# A minibinder on the helical face of a mycobacterial kinase

Target, a kinase from Mycobacteriaceae (possibly a single domain): MADQVTIILQGLPGAGKSTWAAAWRDLDPQQRRVVNRDEIRFELFGVYSGLTVEQEAVVSDIESLRADRALRAGLSVVVDATNLKSVHREAWVALAVWHGVRVEVVTIDTPLEECLRRNRARAAGGGRLVSEEVIRSMSELAECV

Starting minibinder, 63 residues: MRRRISRERFEKALKIILKEMPDKKEARIVYKNIDKFSEEEMHELFERFLFEFMRELYAKENF

Predicted complex (target, then binder):
């Protein structure tokens, strides 16, 4: 209870959030869980992008369910998504407040150009390619926060 | 005692949701009647509103 935490990762596609999340979980894997939206997309539908609105709604339900159930079980959770808008982060804050669990925001501040480079490399290795236009748009949003 | 603590957390959590989705009539009605729900009802209502909130956040994103 005193050690239980909800971590909200914040950062651009390609910033290194999943590497950070895996490292954090591995320091105490029996008590720590990662909830990663891209992994849910791939688990359910075999793709990282191009989902329908209905498919994304199912992804959102599973994301919320996995976070909720981990917290109910007394586990700590890291939510591994971009979380660049305050509304995304506030949704996770509301969940943690309901469970009486403290919240920590961890920002991965990788520069835009490095995020673009890593995004291209990830896609070349078979992972998700996020449009560079989208990444640049997200970078402008993060600076306006 | 434990039920009282859960109600306080439900109120705080629901207030966060309503700040971000102020036009949600059902959540507002629940908030105005916060003291009338059992612990199980609060859990089910919060789960419903959170899941709806998360769906709407991502419905507006490019896929």
């Amino acid at each position: 209870m005193a050690d239980q935490v909800t971590i909200i990762l914040q950062g651009l596609p390609g910033a290194g959030k999943s590497t950070w999340a895996a490292a954090w979980r591995d320091l105490d894997p029996q008590q720590r869980r990662v909830v990663n939206r891209d992994e849910i997309r791939f688990e359910l539908f075999g793709v990282y992008s191009g989902l329908t609105v209905e498919q994304e709604a199912v992804v959102s339900d599973i994301e919320s369910l996995r976070a909720d159930r981990a917290l109910r079980a007394g586990l700590s959770v890291v939510v591994d998504a971009t979380n660049l808008k305050s509304v995304h982060r506030e949704a996770w804050v509301a969940l943690a407040v309901w469970h009486g669990v403290r919240v920590e925001v961890v920002t991965i501040d990788t520069p835009l150009e490095e995020c673009l480079r890593r995004n291209r490399a990830r896609a070349a290795g078979g992972g998700r390619l996020v449009s560079e236009e989208v990444i640049r748009s997200m970078s402008e949003l993060a600076e306006c926060v | 005692m434990r039920r009282r603590i859960s109600r306080e957390r439900f109120e705080k959590a629901l207030k966060i949701i309503l700040k971000e989705m102020p036009d949600k009539k059902e959540a507002r009605i629940v908030y105005k009647n916060i003291d009338k729900f059992s612990e199980e009802e609060m859990h089910e209502l919060f789960e419903r509103f959170l899941f709806e909130f998360m769906r709407e956040l991502y419905a507006k994103e490019n896929f």

The site lay mostly on target helices. A91, A94, L95 and W98 formed a nonpolar strip, bordered by charged residues such as D61, R69, R72 and E90. The binder covered it with helices 1 and 3.

All structures and binding outcomes here were computed, not measured. Each trial applied one or more replacements to the incumbent, the best design up to that point.

## The W98 patch and the terminal loops

Trial 1 changed R to A at position 9, in helix 1. The arginine had rested against target W98 and H99 and hydrogen-bonded to the W98 backbone. The variant came out far behind in the prediction and could not be placed reliably on the target. Alanine was probably too small to cover this edge of the site.

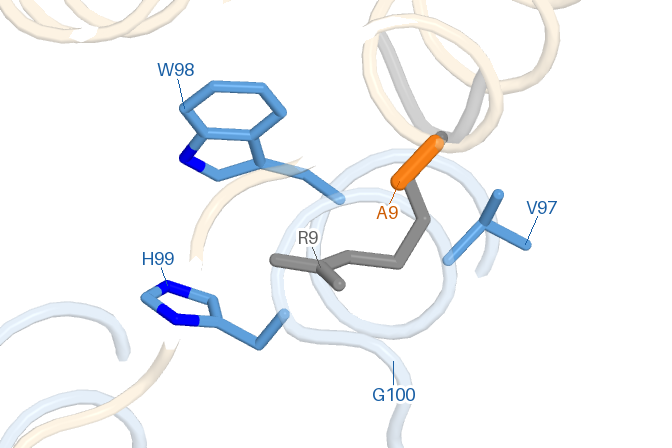
R to A at position 9 near target W98 and H99, with the old side chain gray, the new one orange and target residues blue. Dashes in these pictures mark polar contacts in a single prediction; the text counts only contacts that most of the models share.

Trial 2 combined S to Y at position 6, F to M at position 10 and F to R at position 63. Binder S6 had grazed target W98, F10 had lain against it, and the terminal F63 had touched target V53. The prediction put this design behind. Y6 and M10 kept similar contacts, but R63 found no lasting partner and binder R9 lost its hydrogen bond. Those losses may have contributed, though no replacement was isolated.

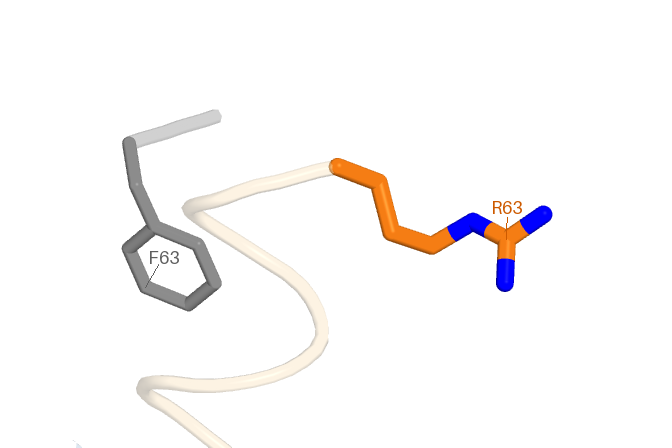
F to R at position 63, with the old binder superimposed on the new pose and no target residue close enough to draw.

Trial 3 changed R to P at position 2, a loop residue with no persistent target contact. The result was about level with the incumbent, which was retained. Proline also stayed clear of the target, which probably explained the tolerance.

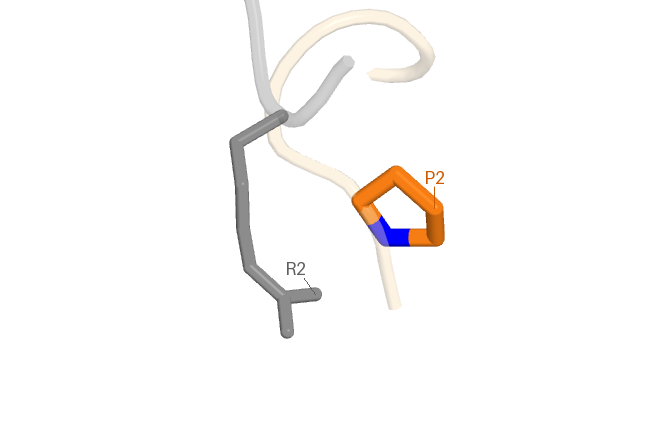
R to P at position 2, with the old binder superimposed on the new pose and no target residue close enough to draw.

## The faces of helices 1 and 3

Trial 4 made three replacements: S to D at position 6, I to V at position 16 and M to P at position 54. On the target, S6 had brushed W98, I16 had covered E90, V93 and A94, and M54 had met A91 and W92. This variant fell far behind, with no dependable binding mode predicted. Proline lacks a backbone amide hydrogen and may have disrupted helix 3, although the other replacements could have contributed.

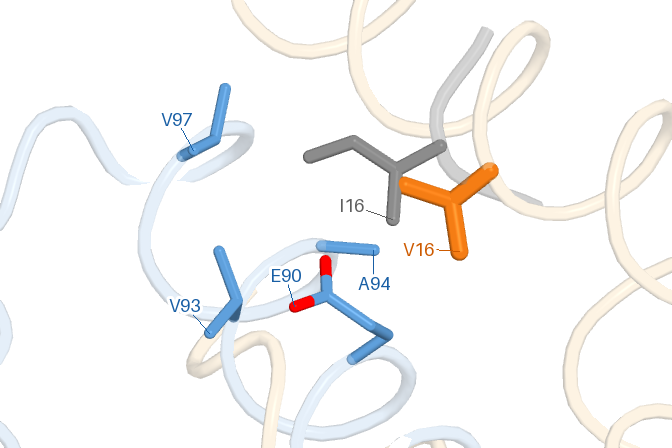
I to V at position 16, superimposed on the earlier pose beside target E90, V93, A94 and V97.

Trial 5 altered helix 3 with E to K at position 47, F to E at position 51 and R to I at position 55. Binder E47 and R55 had formed salt bridges with target R69 and D61, respectively, while F51 had lain across target D61, S64 and L65. The design came out far behind, and its placement was uncertain. Plausibly, it had traded both bridges for repulsion, with lysine near R69 and glutamate near D61.

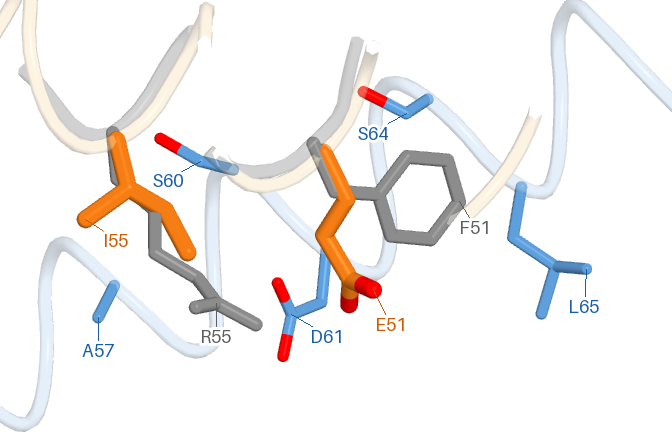
F to E at position 51 and R to I at position 55, near target A57, D61, S64 and L65.

Trial 6 joined R to E at position 9, E to P at position 20 and N to H at position 62. Binder R9 had engaged target W98 and H99, E20 had touched target V87 and E90, and N62 had lacked a regular partner. The prediction left it far behind, without a trustworthy complex. Proline in helix 1 and the charge reversal beside W98 were both possible causes.

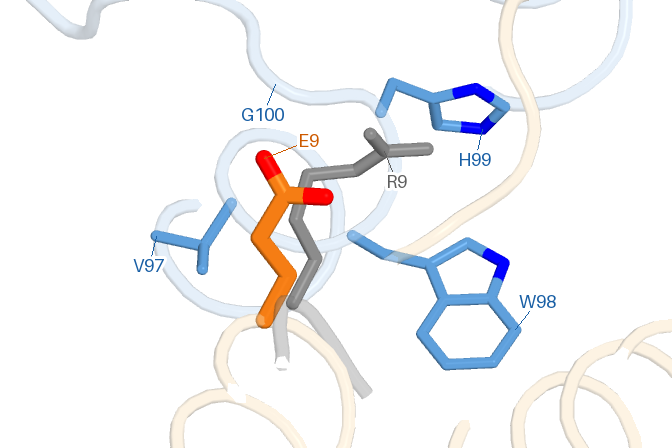
R to E at position 9, beside target V97, W98, H99 and G100.

Trial 7 changed M to R at position 54, where methionine had reached from helix 3 to target A91 and W92. It came out far ahead in the prediction and became the incumbent. Arginine kept both contacts and added a salt bridge to target E63, with hydrogen bonds to S64 and the S60 backbone. Its aliphatic stem apparently stood in for methionine, while its charged tip gained enough to outweigh the nearby positive charge of target R37.

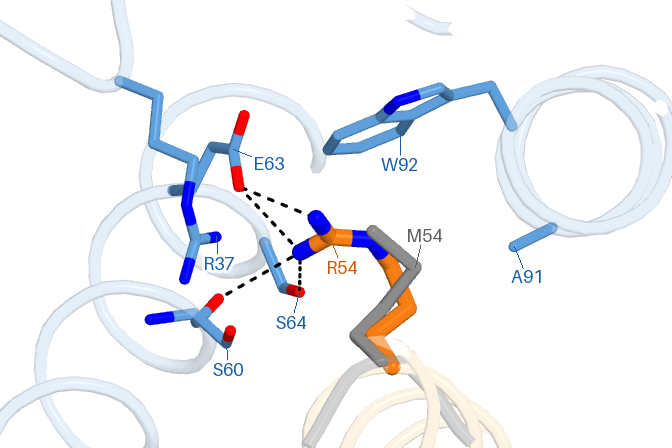
M to R at position 54, among target R37, S60, E63, S64, A91 and W92.

Trial 8 combined R to K at position 9, F to W at position 51 and R to M at position 54. Binder R9 had spanned target W98 to G100, F51 had covered target D61, S64 and L65, and R54 had held the polar network around target E63. The variant finished far behind, with no reliable placement. Since the starting design had docked with methionine, the lysine or the bulkier tryptophan probably added to the cost.

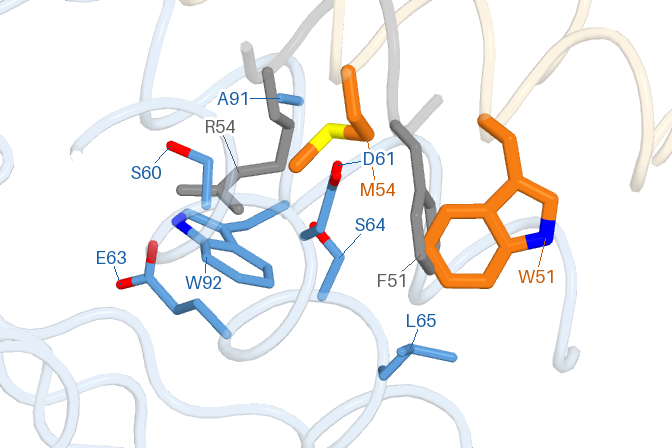
R to M at position 54 and F to W at position 51, near target D61, E63, S64, L65 and W92.

## The charged rim

Trial 9 changed E to H at position 61, in the binder's C-terminal loop. The glutamate had formed a salt bridge with target K85 and a hydrogen bond with H88. In the prediction it dropped far behind, and no convincing pose emerged. A largely neutral histidine presumably could not replace the carboxylate's pairing.

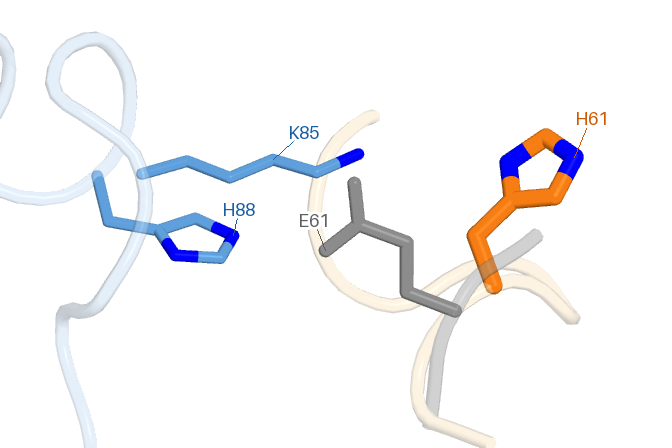
E to H at position 61, superimposed on the earlier pose beside target K85 and H88.

Trial 10 brought together R to P at position 2, E to H at position 20 and H to E at position 43. Binder R2 had been unengaged, E20 had touched target V87, and H43 had lain against target R72 and W98, hydrogen-bonding to R72. The design came out ahead, and all three replacements were carried forward.

E43 now formed a salt bridge with R72, while target E90 gained a hydrogen bond from binder H20 and a salt bridge from K19. Better charge matching was the likely reason, since the proline alone had made little difference earlier, but the contributions were not separated.

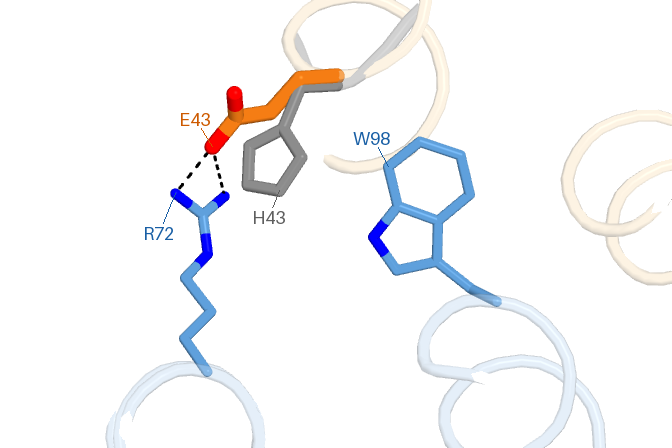
H to E at position 43, beside target R72 and W98.

Trial 11 changed R to F at position 3, a loop residue without a lasting target partner. The variant came out behind. The ring reached target R72, W98 and H99, but binder E47 lost its salt bridges to target R69 and R72. In this background, the new packing may not have repaid the disturbance nearby.

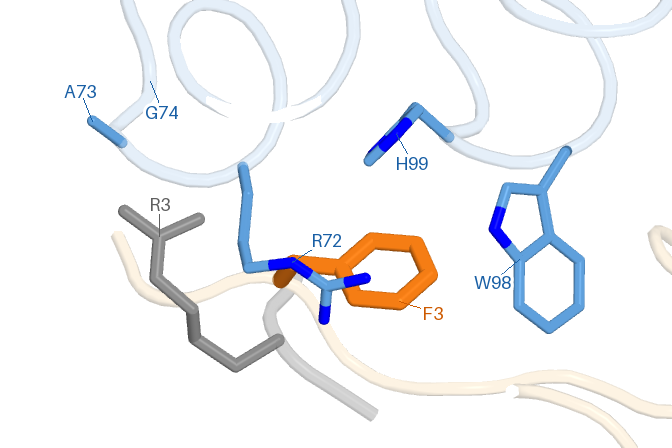
R to F at position 3, near target R72, W98 and H99.

Trial 12 comprised F to H at position 10, E to Q at position 43 and R to H at position 55. Binder F10 had touched target W98, while E43 and R55 had paired with target R72 and D61, respectively. The prediction was roughly a draw, so the incumbent stayed. H10 hydrogen-bonded to the W98 backbone, H55 did so to D61 and the A57 backbone, and Q43 kept only W98. The new hydrogen bonds may have offset the lost salt bridges.

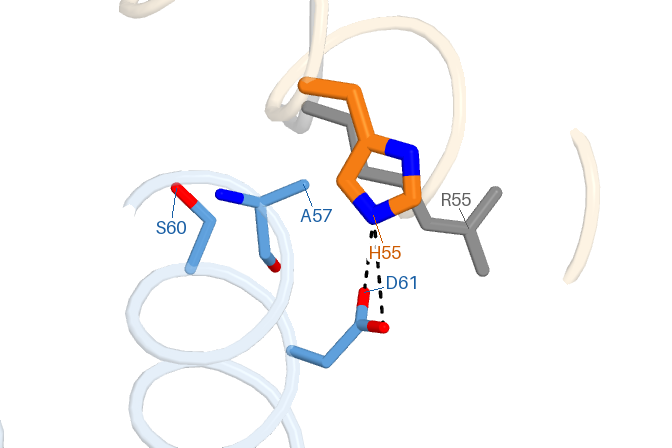
R to H at position 55, beside target A57, S60 and D61.

## Helix 3 opposite target D61 and E63

Trial 13 combined F to L at position 51, R to Y at position 55 and F to L at position 63. On the target, F51 had covered D61, S64 and L65, R55 had touched A57 and paired with D61, and F63 had met E56. This design landed far behind. L51 retained only D61, Y55 retained only A57, and L63 moved to target M138. Thinner packing and lost salt bridges, including those of binder E47, probably shared responsibility.

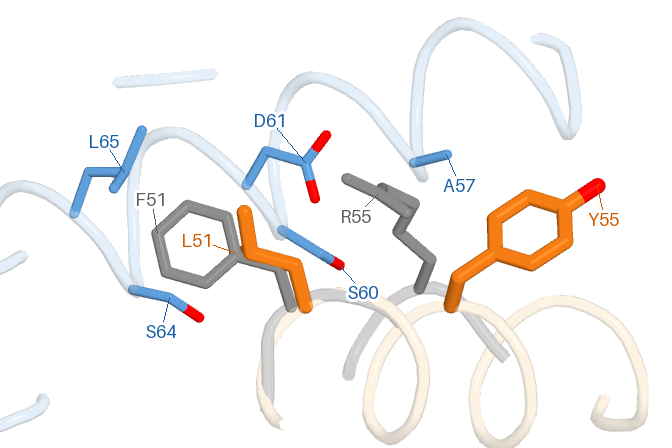
F to L at position 51 and R to Y at position 55, near target A57, D61, S64 and L65.

Trial 14 changed only R to M at position 54, where arginine had linked target S60, E63 and S64 while lying against A91 and W92. The prediction placed it behind. Methionine kept just the A91 and W92 contacts, supporting the inference that arginine's advantage came from its polar tip.

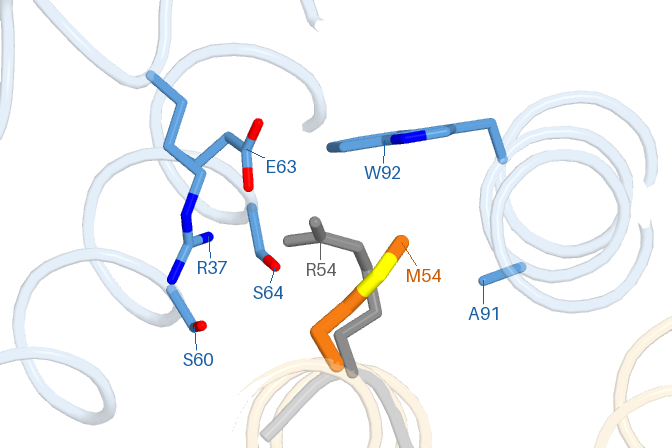
R to M at position 54, among target R37, S60, E63, S64, A91 and W92.

## The surroundings of target V97 and W98

Trial 15 joined R to F at position 3, R to N at position 9 and F to L at position 53. Binder R3 had been free, R9 had spanned target V97 to G100 with its backbone hydrogen bond, and F53 had touched target V87 and A91. The combination came out ahead and became the incumbent.

F3 lay against target R72, W98 and H99, while N9 kept only W98 and L53 only A91. Because F3 alone had fallen behind, context evidently mattered. Perhaps the shorter asparagine shared W98 more easily with the incoming ring, but several polar interactions were lost, and the contacts did not clearly explain the gain.

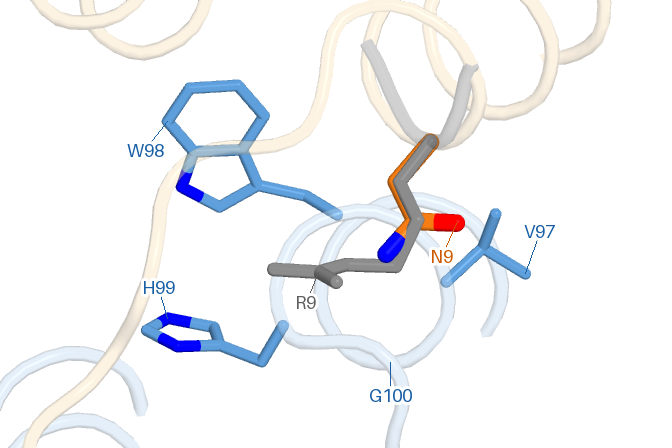
R to N at position 9, beside target V97, W98, H99 and G100.

Trial 16 comprised K to L at position 12, K to F at position 19 and E to F at position 43. Binder K12 had touched target V97, while K19 and E43 had formed salt bridges with target E90 and R72, respectively. The variant came out far behind in the prediction. L12 kept V97, F19 had no stable partner, and F43 leaned on target R72 and W98. Nonpolar bulk seemed a poor substitute for the charge pairs.

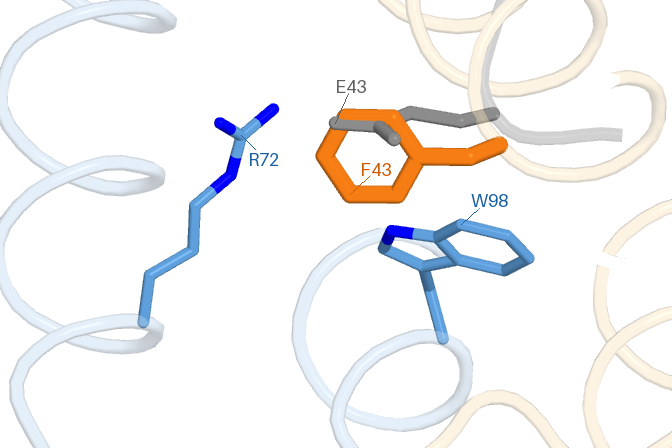
E to F at position 43, beside target R72 and W98.

Trial 17 changed I to P at position 5, a loop residue that had rested on target W98. It came out about even and was not adopted. Proline preserved that contact and binder M42 also reached W98, suggesting that the tryptophan remained similarly covered.

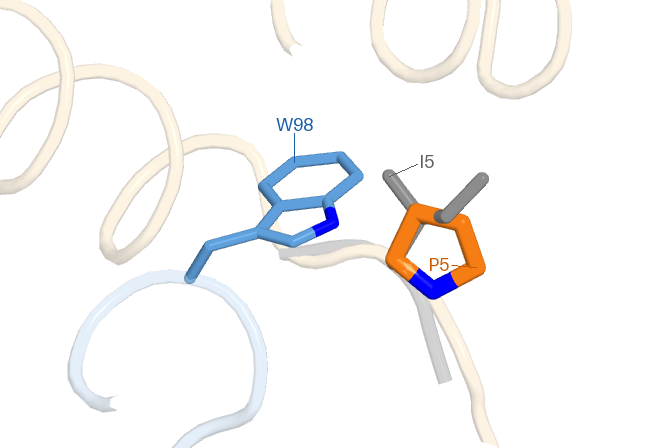
I to P at position 5, beside target W98.

## The interface as a whole

The best design was that of trial 15, far ahead of the start in the prediction and with a confidently modelled interface. It carried R54 from trial 7, P2, H20 and E43 from trial 10, and F3, N9 and L53 from trial 15.

Final sequence: MPFRISRENFEKALKIILKHMPDKKEARIVYKNIDKFSEEEMEELFERFLFELRRELYAKENF

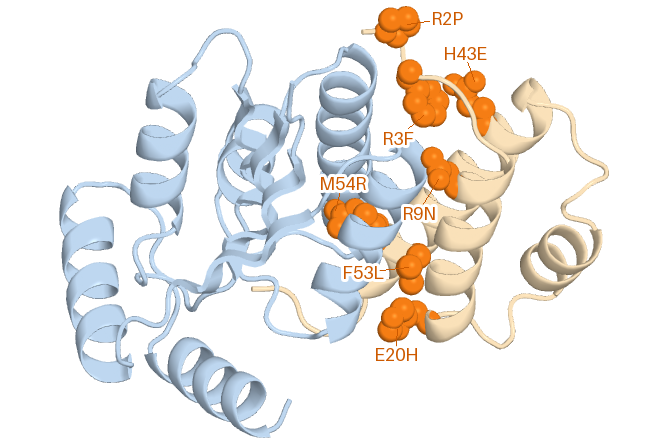
The final complex, with the target pale blue, the binder pale orange and side chains that differ from the start as orange spheres.

The predictions favored a nonpolar center with matched polar edges. Binder F10, A13, I16, F46 and L50 covered the target's strip around A94, L95 and W98, while F51 lay across target D61, S64 and L65. The clearest preference was for arginine at position 54, which combined packing against target A91 and W92 with polar bonds to E63 and S64. At the rim, the favored design set E43 against target R72, K19 and H20 against target E90, and R55 against target D61, although neutral polar residues at 43 and 55 were tolerated in one combination. Position 9 accepted arginine, or asparagine alongside F3 and L53.

The predictions disfavored alanine at position 9 and histidine at 61, even though E61 was not among the final contacts. On the less direct evidence of combined replacements, they also disfavored proline within the helices, replacing F51, and exchanging rim salt bridges for like charges or nonpolar bulk.